# Redesigning a minibinder for a DUF1353 protein

The target was a DUF1353 domain-containing protein from a Verrucomicrobiota bacterium.

Target sequence: MSDQFLNELNLWCLSRQEAIAATGNANSPYFKLITPLQYRSTLLGGIIEVPKDFLSDLGSIPRTVWWWLSPDDYDISYPSVVHDYIYKQKGDLSAQQLPQKRVNRETADRVLREAMAAVGASGFRQTVVYNAVRTFGPRW

Starting minibinder: MRLPPSVDPEEFARAMAEAKRRLASYVREVQRSGSREALRALFRALRREAEKMADRFPELRLYFLGPAGV

Folding the sequences together gives this model.
């Protein structure tokens, strides 16, 4: 088990009505963090904290890869929350206690790969997911 | 994953296993070559298998293809 994730991921799956109320238009399921998720990243030079109440659709990773990897697979679920957070911030990490105040998309994707390694994902799964987000991830 | 009541869990598990078996050669080629071409072929195969699953289990279309699967 990885010691780079300092706490457990705790998500509340929003109902469709809750997702609409929170986002204004929900074309996909949304999950809310009920406790913060803290990840110690060598690449970022410190701990990144995904805050409580962060709303994630886990949409930074393409669905066509997710179905194959399964959302119940822990070697992608924890890393995907961190990755989705960086994407939703468009790389702005100035609210974090990190030396890099802004990162680009490639760095965010490298953090995803790093976090997958930290939770024990195979090198193959790391490579596939990294290339999927490099190829299909939304630009910002 | 929680399945809709209309989806037989055993049929779903068998269909998933069949899809993963058809993907196995693409997986091996990426592992052997590491090439960009092998990765693109795997991604096309993943899309094809997702479409087959969505056709077989229409209640799960969003799960396999996402909201933009129009």
């Amino acid at each position: 088990m990885s010691d780079q994730f300092l706490n457990e991921l705790n998500l509340w799956c929003l109902s469709r009505q809750e997702a609409i109320a929170a986002t204004g238009n929900a074309n996909s399921p949304y999950f809310k963090l009920i406790t913060p998720l803290q990840y110690r990243s060598t690449l970022l030079g410190g701990i990144i904290e995904v805050p409580k109440d962060f709303l994630s659709d886990l949409g930074s990773i393409p669905r066509t890869v997710w179905w194959w990897l399964s959302p119940d697979d822990y070697d992608i679920s924890y890393p995907s929350v961190v990755h989705d957070y960086i994407y939703k911030q468009k790389g702005d990490l100035s609210a974090q206690q990190l030396p890099q105040k802004r990162v680009n998309r490639e760095t965010a994707d490298r953090v995803l790969r790093e976090a997958m390694a930290a939770v024990g994902a195979s090198g193959f799964r790391q490579t596939v997911v990294y290339n999927a987000v490099r190829t299909f991830g939304p630009r910002w | 994953m929680r399945l809709p009541p209309s989806v037989d869990p055993e049929e779903f598990a068998r269909a998933m296993a069949e899809a993963k078996r058809r993907l196995a050669s693409y997986v091996r080629e990426v592992q052997r070559s590491g090439s960009r071409e092998a990765l693109r072929a795997l991604f096309r195969a993943l899309r094809r298998e997702a479409e087959k699953m969505a056709d077989r289990f229409p209640e799960l279309r969003l799960y396999f293809l996402g909201p933009a699967g129009v």

All structures and outcomes described here were computed with a structural model and remain unverified by experiment.

## Trial 1: Met1Asn + Val30Glu

Met1Asn + Val30Glu was expected to be a weaker binder than the starting design. The binder's Met1 had no steady target contact, while Val30, in helix 1, rested against target Phe124. A charge beside that aromatic ring may have been unfavorable, but the variant could not be placed reliably on the target, and neither substitution was tried alone.

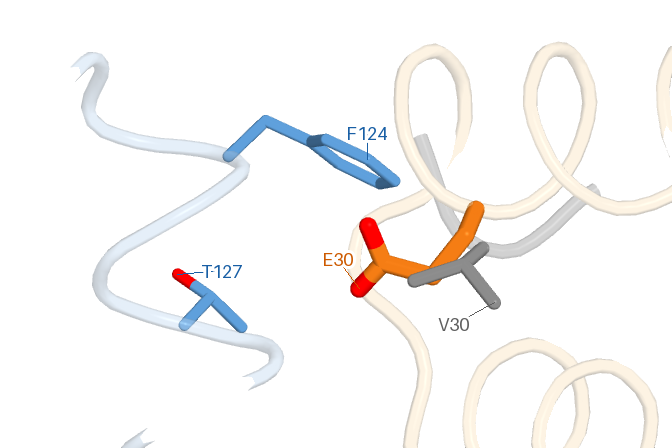
Val30Glu near target Phe124 and Thr127, with the old side chain in gray, the new one in orange and target residues in blue. Each close-up shows one of several predicted models, with close polar atoms joined by dashes; a bond that most other predictions lack is treated as absent in the text.

## Trial 2: Phe64Tyr

Phe64Tyr was also predicted to bind more weakly than the start. Phe64, in the binder's helix 3, lay against target Trp67. Tyrosine adds only a hydroxyl, which can be costly to bury without a partner, although the variant's position was too uncertain to confirm that explanation.

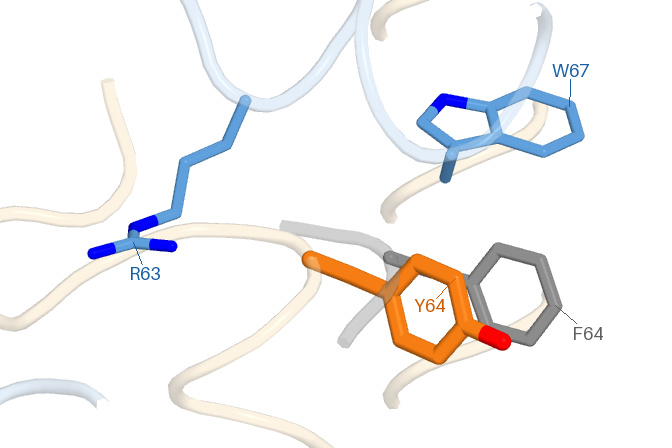
Phe64Tyr beside target Arg63 and Trp67.

## Trial 3: Arg36Lys + Arg47Leu

With Arg36Lys + Arg47Leu, the expected result was a weaker binder than the start. Both arginines sat in helix 2, where Arg36 grazed target Asn131 and Arg47 grazed target Thr64. Such marginal contacts did not explain the loss, and the variant gave no dependable complex to inspect.

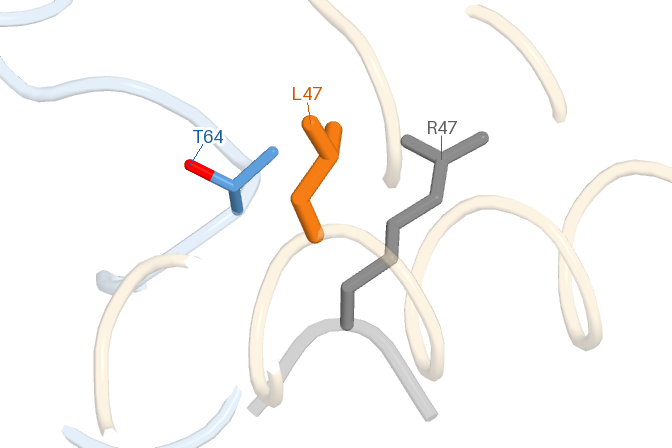
Arg47Leu next to target Thr64.

## Trial 4: Ala19Ser + Leu62Val

Ala19Ser + Leu62Val lowered predicted binding relative to the start. Ala19, in helix 1, only brushed target Trp67, and Leu62, in helix 3, just reached target Asn27 and Arg63. One site became more polar and the other side chain shorter, but without a clear bound arrangement the cause stayed open.

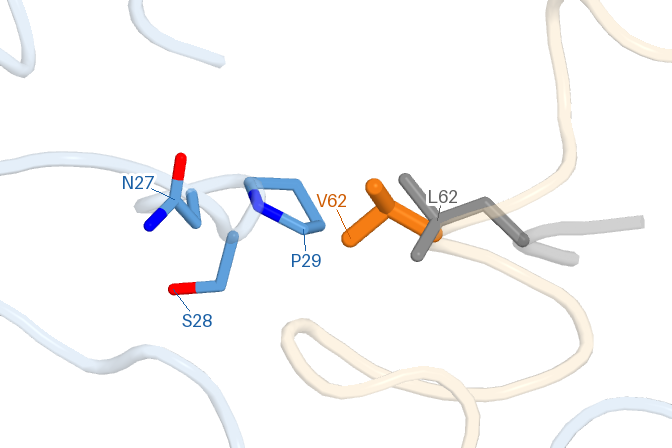
Leu62Val with target Asn27, Ser28 and Pro29.

## Trial 5: Ala19Leu + Leu23Ala

The Ala19Leu + Leu23Ala variant was expected to be a weaker binder than the start. It moved bulk one turn along helix 1, from Leu23, which pressed on target Trp67, to a position that hardly reached that ring. The new leucine may not have replaced the lost packing, though its contacts could not be established.

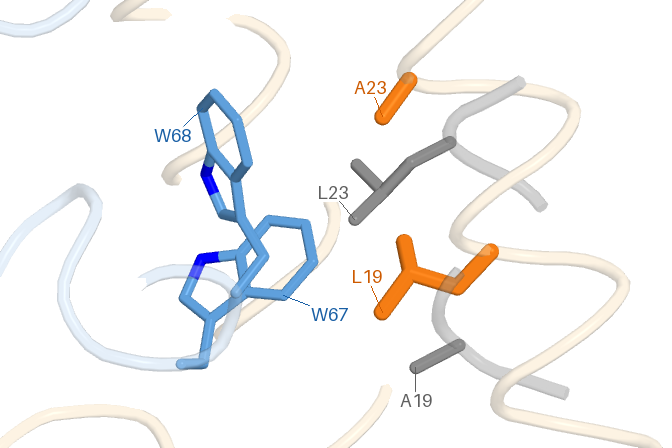
Leu23Ala and Ala19Leu near target Trp67 and Trp68.

## Trial 6: Leu39Gln

Leu39Gln gave a weaker predicted binder than the start. Leu39, in helix 2, lay against target Asn131. Glutamine could in principle hydrogen-bond to that amide, but no trustworthy binding geometry emerged. Leucine's nonpolar shape may have mattered more than matching its neighbor's polarity.

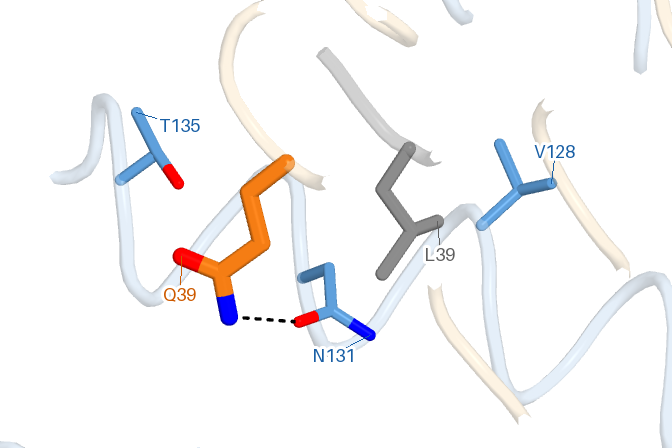
Leu39Gln among target Val128, Asn131 and Thr135.

## Trial 7: Val27Phe

Val27Phe was expected to weaken binding compared with the start. The binder's Val27, in helix 1, touched target Trp68 and Phe124. A rigid phenyl ring may have been too bulky beside those aromatics, a tentative reading because the model could not settle where the variant bound.

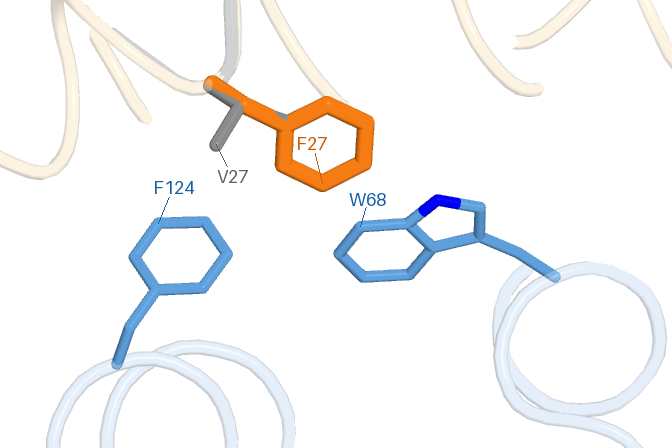
Val27Phe, laid onto the earlier design's pose, with target Trp68 and Phe124.

## Trial 8: Met16Gln + Leu65Lys

A weaker binder than the start was predicted for Met16Gln + Leu65Lys. Met16, in helix 1, leaned on target Trp67, while Leu65, in helix 3, skimmed target Arg63. Glutamine may have fitted the tryptophan poorly, or lysine may have repelled the arginine. The modelled complex was too uncertain to say.

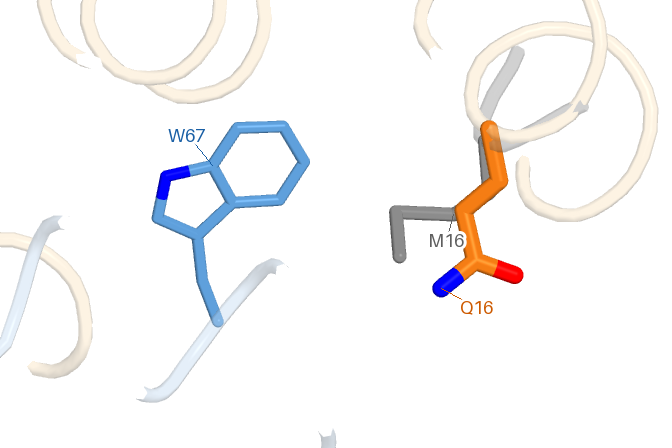
Met16Gln, overlaid on the earlier design's pose, beside target Trp67.

## Trial 9: Ala19Met + Leu46Ile

Ala19Met + Leu46Ile was expected to bind less strongly than the start. Ala19 sat at the fringe of target Trp67, and Leu46, in helix 2, nestled against target Trp67 and Trp68. Either methionine's extra length or isoleucine's different branching could have disturbed that fit, but the new contacts were unresolved.

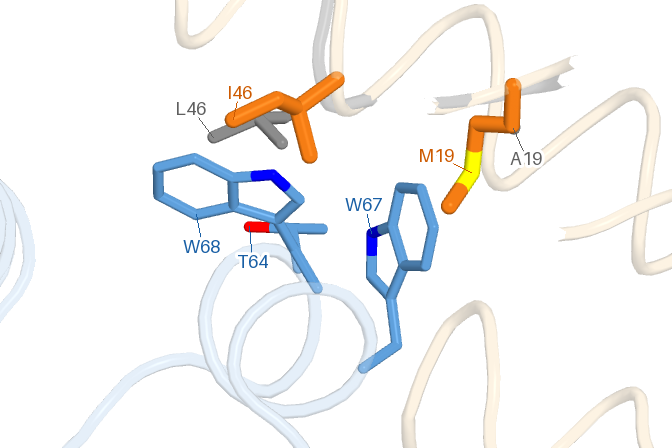
Leu46Ile and Ala19Met, laid onto the earlier design's pose, with target Thr64, Trp67 and Trp68.

## Trial 10: Leu65Glu + Pro67His

Leu65Glu + Pro67His was expected to be a weaker binder, leaving the start as the best design so far. The binder's Leu65 lightly touched target Arg63, and its loop residue Pro67 rested on target Asn27. Glutamate might have paired with the arginine, but no reliable structure supported this. Losing proline may also have loosened the loop.

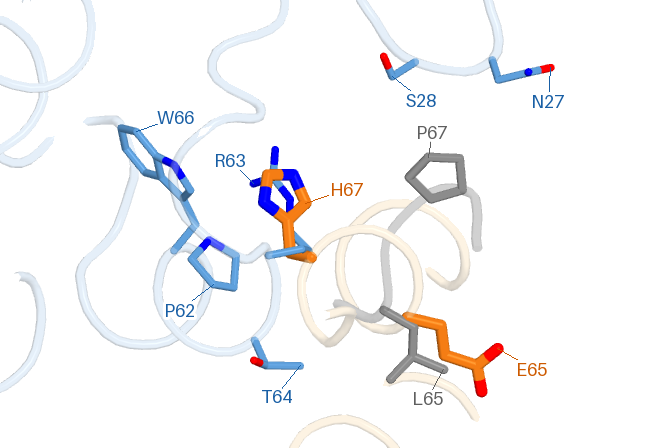
Pro67His and Leu65Glu, overlaid on the earlier design's pose, near target Asn27, Ser28, Pro62, Arg63, Thr64 and Trp66.

## Trial 11: Val27Glu

Val27Glu was expected to be a much stronger binder than the start and became the best design so far. Like valine, the binder's Glu27 packed against target Trp68 and Phe124, but it also hydrogen-bonded to Trp68. Elsewhere, binder Lys20 gained a hydrogen bond to the backbone of target Ser70, and binder Leu42 met target Val128.

Glutamate probably suited this site because its methylene groups can lie along aromatic rings while its carboxylate accepts a hydrogen bond from the indole NH. Phenylalanine had offered no such acceptor.

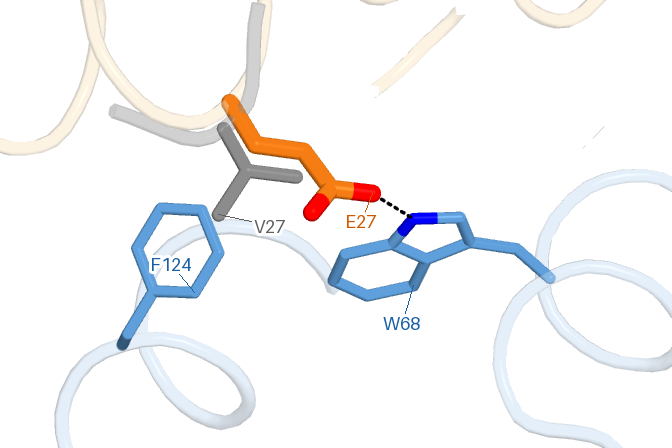
Val27Glu with target Trp68 and Phe124.

## Trial 12: Phe43Tyr + Leu62His

Adding Phe43Tyr + Leu62His to the Glu27 design left predicted binding about the same, and the pair was not kept. In helix 2, Tyr43 preserved phenylalanine's packing against target Asn131, Ala132 and Phe136 and added hydrogen bonds to the backbone of target Val128 and Ala132. Binder His62 remained peripheral, grazing target Pro29 and Arg63, while binder Arg47 settled against target Thr64. The new hydrogen bonds may only have repaid the cost of taking a hydroxyl out of water.

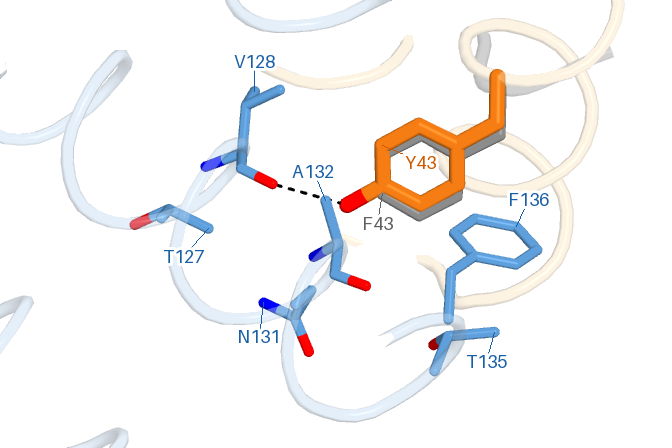
Phe43Tyr among target Thr127, Val128, Asn131, Ala132, Thr135 and Phe136.

## Trial 13: Lys20Met + Leu62Tyr

Lys20Met + Leu62Tyr was expected to be a stronger binder than the Glu27 design, and both substitutions were carried forward. In helix 1, Met20 traded lysine's hydrogen bond to the target Ser70 backbone for packing against target Trp67 and Trp68, a natural setting for a flexible, nonpolar side chain. Tyr62 used its backbone to hydrogen-bond to target Arg63, which leucine had scarcely reached.

Binder Arg36 also gained packing with target Thr135 and Phe136 and a hydrogen bond to the Thr135 backbone. Meanwhile, binder Val30 lost target Phe124, and binder Phe43 lost target Asn131 and Phe136. The net gain could not be assigned to either substitution alone.

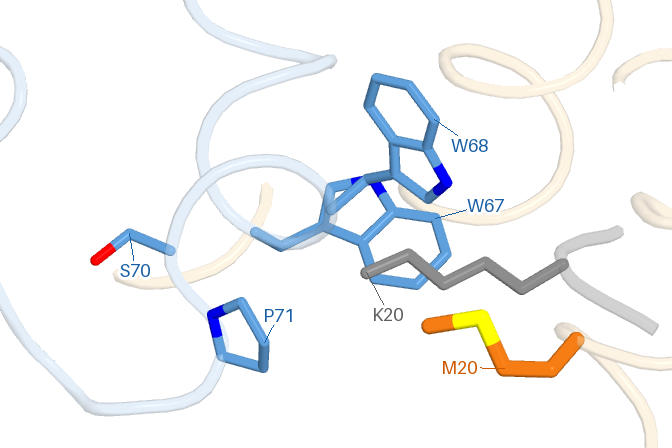
Lys20Met near target Trp67, Trp68, Ser70 and Pro71.

## Trial 14: Leu42Phe

Leu42Phe was expected to be a much weaker binder than the best design so far and was set aside. Leu42, in helix 2, had touched target Val128, and phenylalanine reached both Val128 and Trp68. Binder Ala19, Val30 and Phe43 picked up packing with target Trp67, Phe124 and Asn131, respectively.

However, binder Arg36 lost its hydrogen bond to target Thr135 and its packing with Thr135 and Phe136. The larger ring may have improved the local fit at the expense of the wider interface.

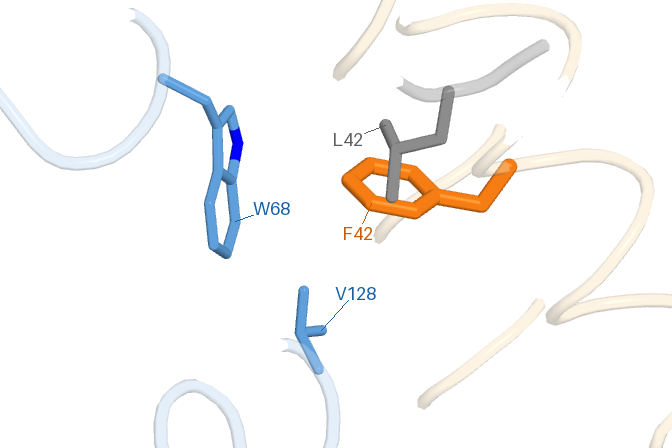
Leu42Phe beside target Trp68 and Val128.

## Trial 15: Glu49Gln + Tyr63Arg

Glu49Gln + Tyr63Arg was expected to be a comparable binder to the best design so far and was not adopted. Position 49, in helix 2, lay against target Trp67 with either side chain. In helix 3, the new arginine kept the hydrogen bond from its own backbone to target Arg63, gave up tyrosine's packing with target Trp67 and formed a salt bridge with target Asp73. That gain and loss may have roughly cancelled.

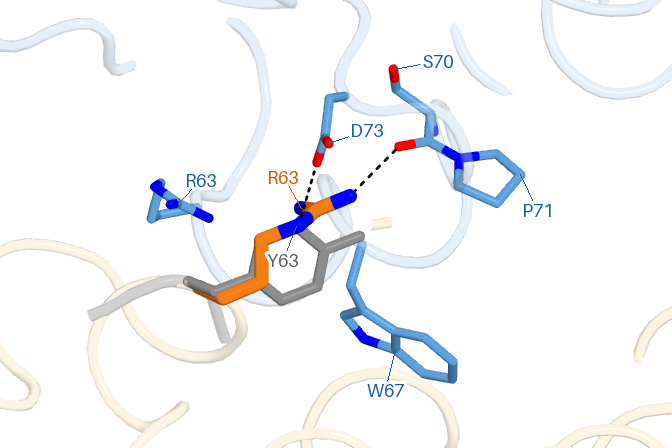
Tyr63Arg with target Arg63, Trp67, Ser70, Pro71 and Asp73.

## Trial 16: Met16Thr + Leu42Phe

Met16Thr + Leu42Phe produced a stronger predicted binder than the best design so far, and both substitutions were kept. Thr16 retained methionine's contact with target Trp67 and added a hydrogen bond to it. Phe42 again extended leucine's reach from target Val128 to Trp68.

The binder also shifted on the target. Its Ala19, Val30 and Phe43 gained the same packing as in trial 14, while its Leu23 left target Trp67 and its Arg36 lost both hydrogen bonding and packing with target Thr135.

Leu42Phe alone had been strongly unfavorable in the same parent, so Met16Thr made the difference. The short, hydroxyl-bearing threonine may have allowed an orientation that accommodated the phenyl ring. Whether it would have helped without Phe42 was not tested.

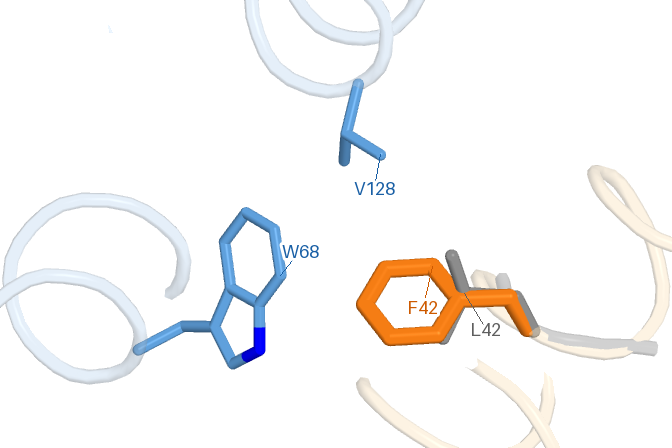
Leu42Phe near target Trp68 and Val128, with the old binder laid onto the new pose.

## Trial 17: Glu49Gln + Tyr63Arg

Applied to the design carrying Thr16 and Phe42, Glu49Gln + Tyr63Arg was expected to give a much weaker binder and was dropped. Gln49 again preserved contact with target Trp67. In this parent, however, binder Tyr63 lay along target Arg63 and hydrogen-bonded to its backbone. The replacement arginine merely brushed target Arg63 and Trp67, with no salt bridge in compensation.

Binder Ala68 lost its backbone hydrogen bond with target Arg63, and binder Val70 lost packing with target Thr64. Binder Tyr62 moved from target Asn27 to Pro29 and Arg63, and binder Ala50 reached target Trp67. A previously neutral pair had become costly, probably because the shifted binder relied more on Tyr63.

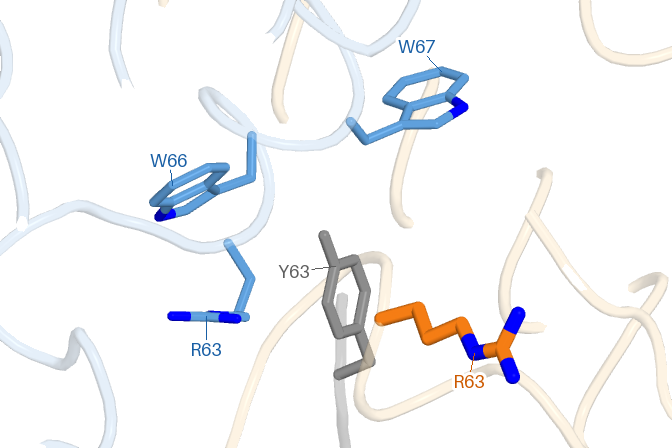
Tyr63Arg beside target Arg63, Trp66 and Trp67.

## Trial 18: Phe43Leu + Phe64Met

Predicted binding fell sharply with Phe43Leu + Phe64Met, so the best design so far stood. Binder Phe43 had covered target Val128, Asn131, Ala132 and Phe136, whereas leucine only skimmed the first three. Met64 kept phenylalanine's backbone hydrogen bond to target Thr64 and its packing with target Trp67.

Binder Tyr63 and Ala68 lost their hydrogen bonds to the target Arg63 backbone, and packing against target Thr64 passed from binder Val70 to Ala50. Losing the broad ring at position 43 was a plausible cause, but Phe64Met could have contributed.

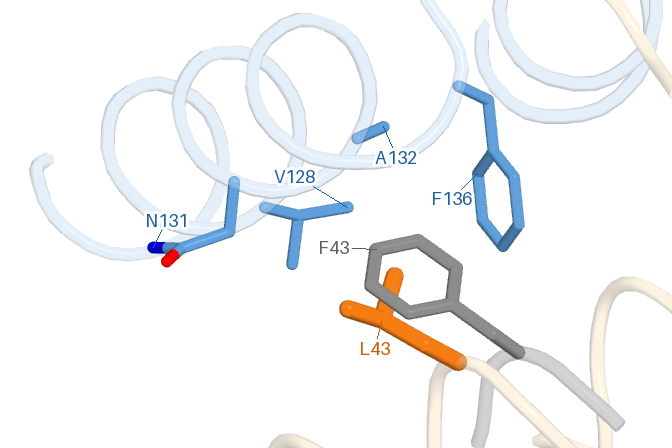
Phe43Leu among target Val128, Asn131, Ala132 and Phe136.

## Trial 19: Leu39Asn

Leu39Asn was expected to be a far weaker binder than the best design so far and was not retained. Asparagine replaced leucine's packing against target Asn131 with a hydrogen bond to the same residue. Together with Leu39Gln, this suggested that nonpolar packing was worth more here than pairing amides that water could already satisfy.

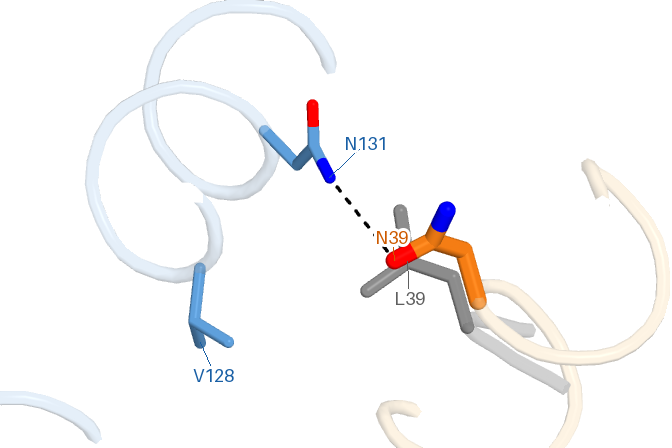
Leu39Asn next to target Val128 and Asn131.

## The final design

The best design overall came from trial 16 and carried Met16Thr + Lys20Met + Val27Glu + Leu42Phe + Leu62Tyr. It was expected to be a much stronger binder than the start, and its interface was modelled with confidence.

Final sequence: MRLPPSVDPEEFARATAEAMRRLASYEREVQRSGSREALRAFFRALRREAEKMADRFPELRYYFLGPAGV

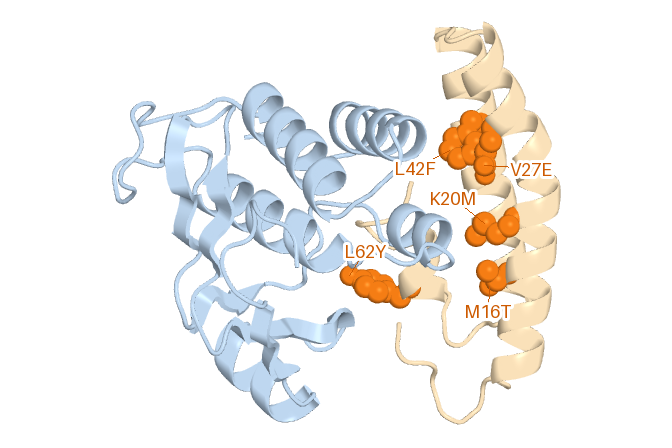
The whole final complex, with the target in pale blue, the binder in pale orange and side chains that differ from the start as orange spheres.

## What this target wants from a binder

The predictions favored a largely nonpolar cradle for target Trp67 and Trp68, including binder Ala19, Met20, Phe42, Leu46, Met53 and Phe64, with well-placed hydrogen-bond partners alongside. The clearest single gain was glutamate at binder position 27, which bonded to target Trp68 and, in the final design, formed a salt bridge with target Arg125. Threonine at 16 bonded to target Trp67, and phenylalanine at 42 was favored only in its company. Met20 and Tyr62 were supported only as a pair.

Along the target helix from Phe124 to Phe136, the favored binder had valine at 30, leucine at 39 and an aromatic ring at 43. Near its other end, Tyr63 and the backbones of Phe64, Ala68 and Val70 held target Arg63 and Thr64.

The predictions argued against binder designs with amides at 39, phenylalanine at 27 or tyrosine at 64, and against replacing the rings at 43 and 64 together. They also disfavored Glu49Gln + Tyr63Arg once Thr16 and Phe42 were present. New hydrogen bonds tended to be most useful where they added to existing packing, and they did not pay when that packing was given up to make them.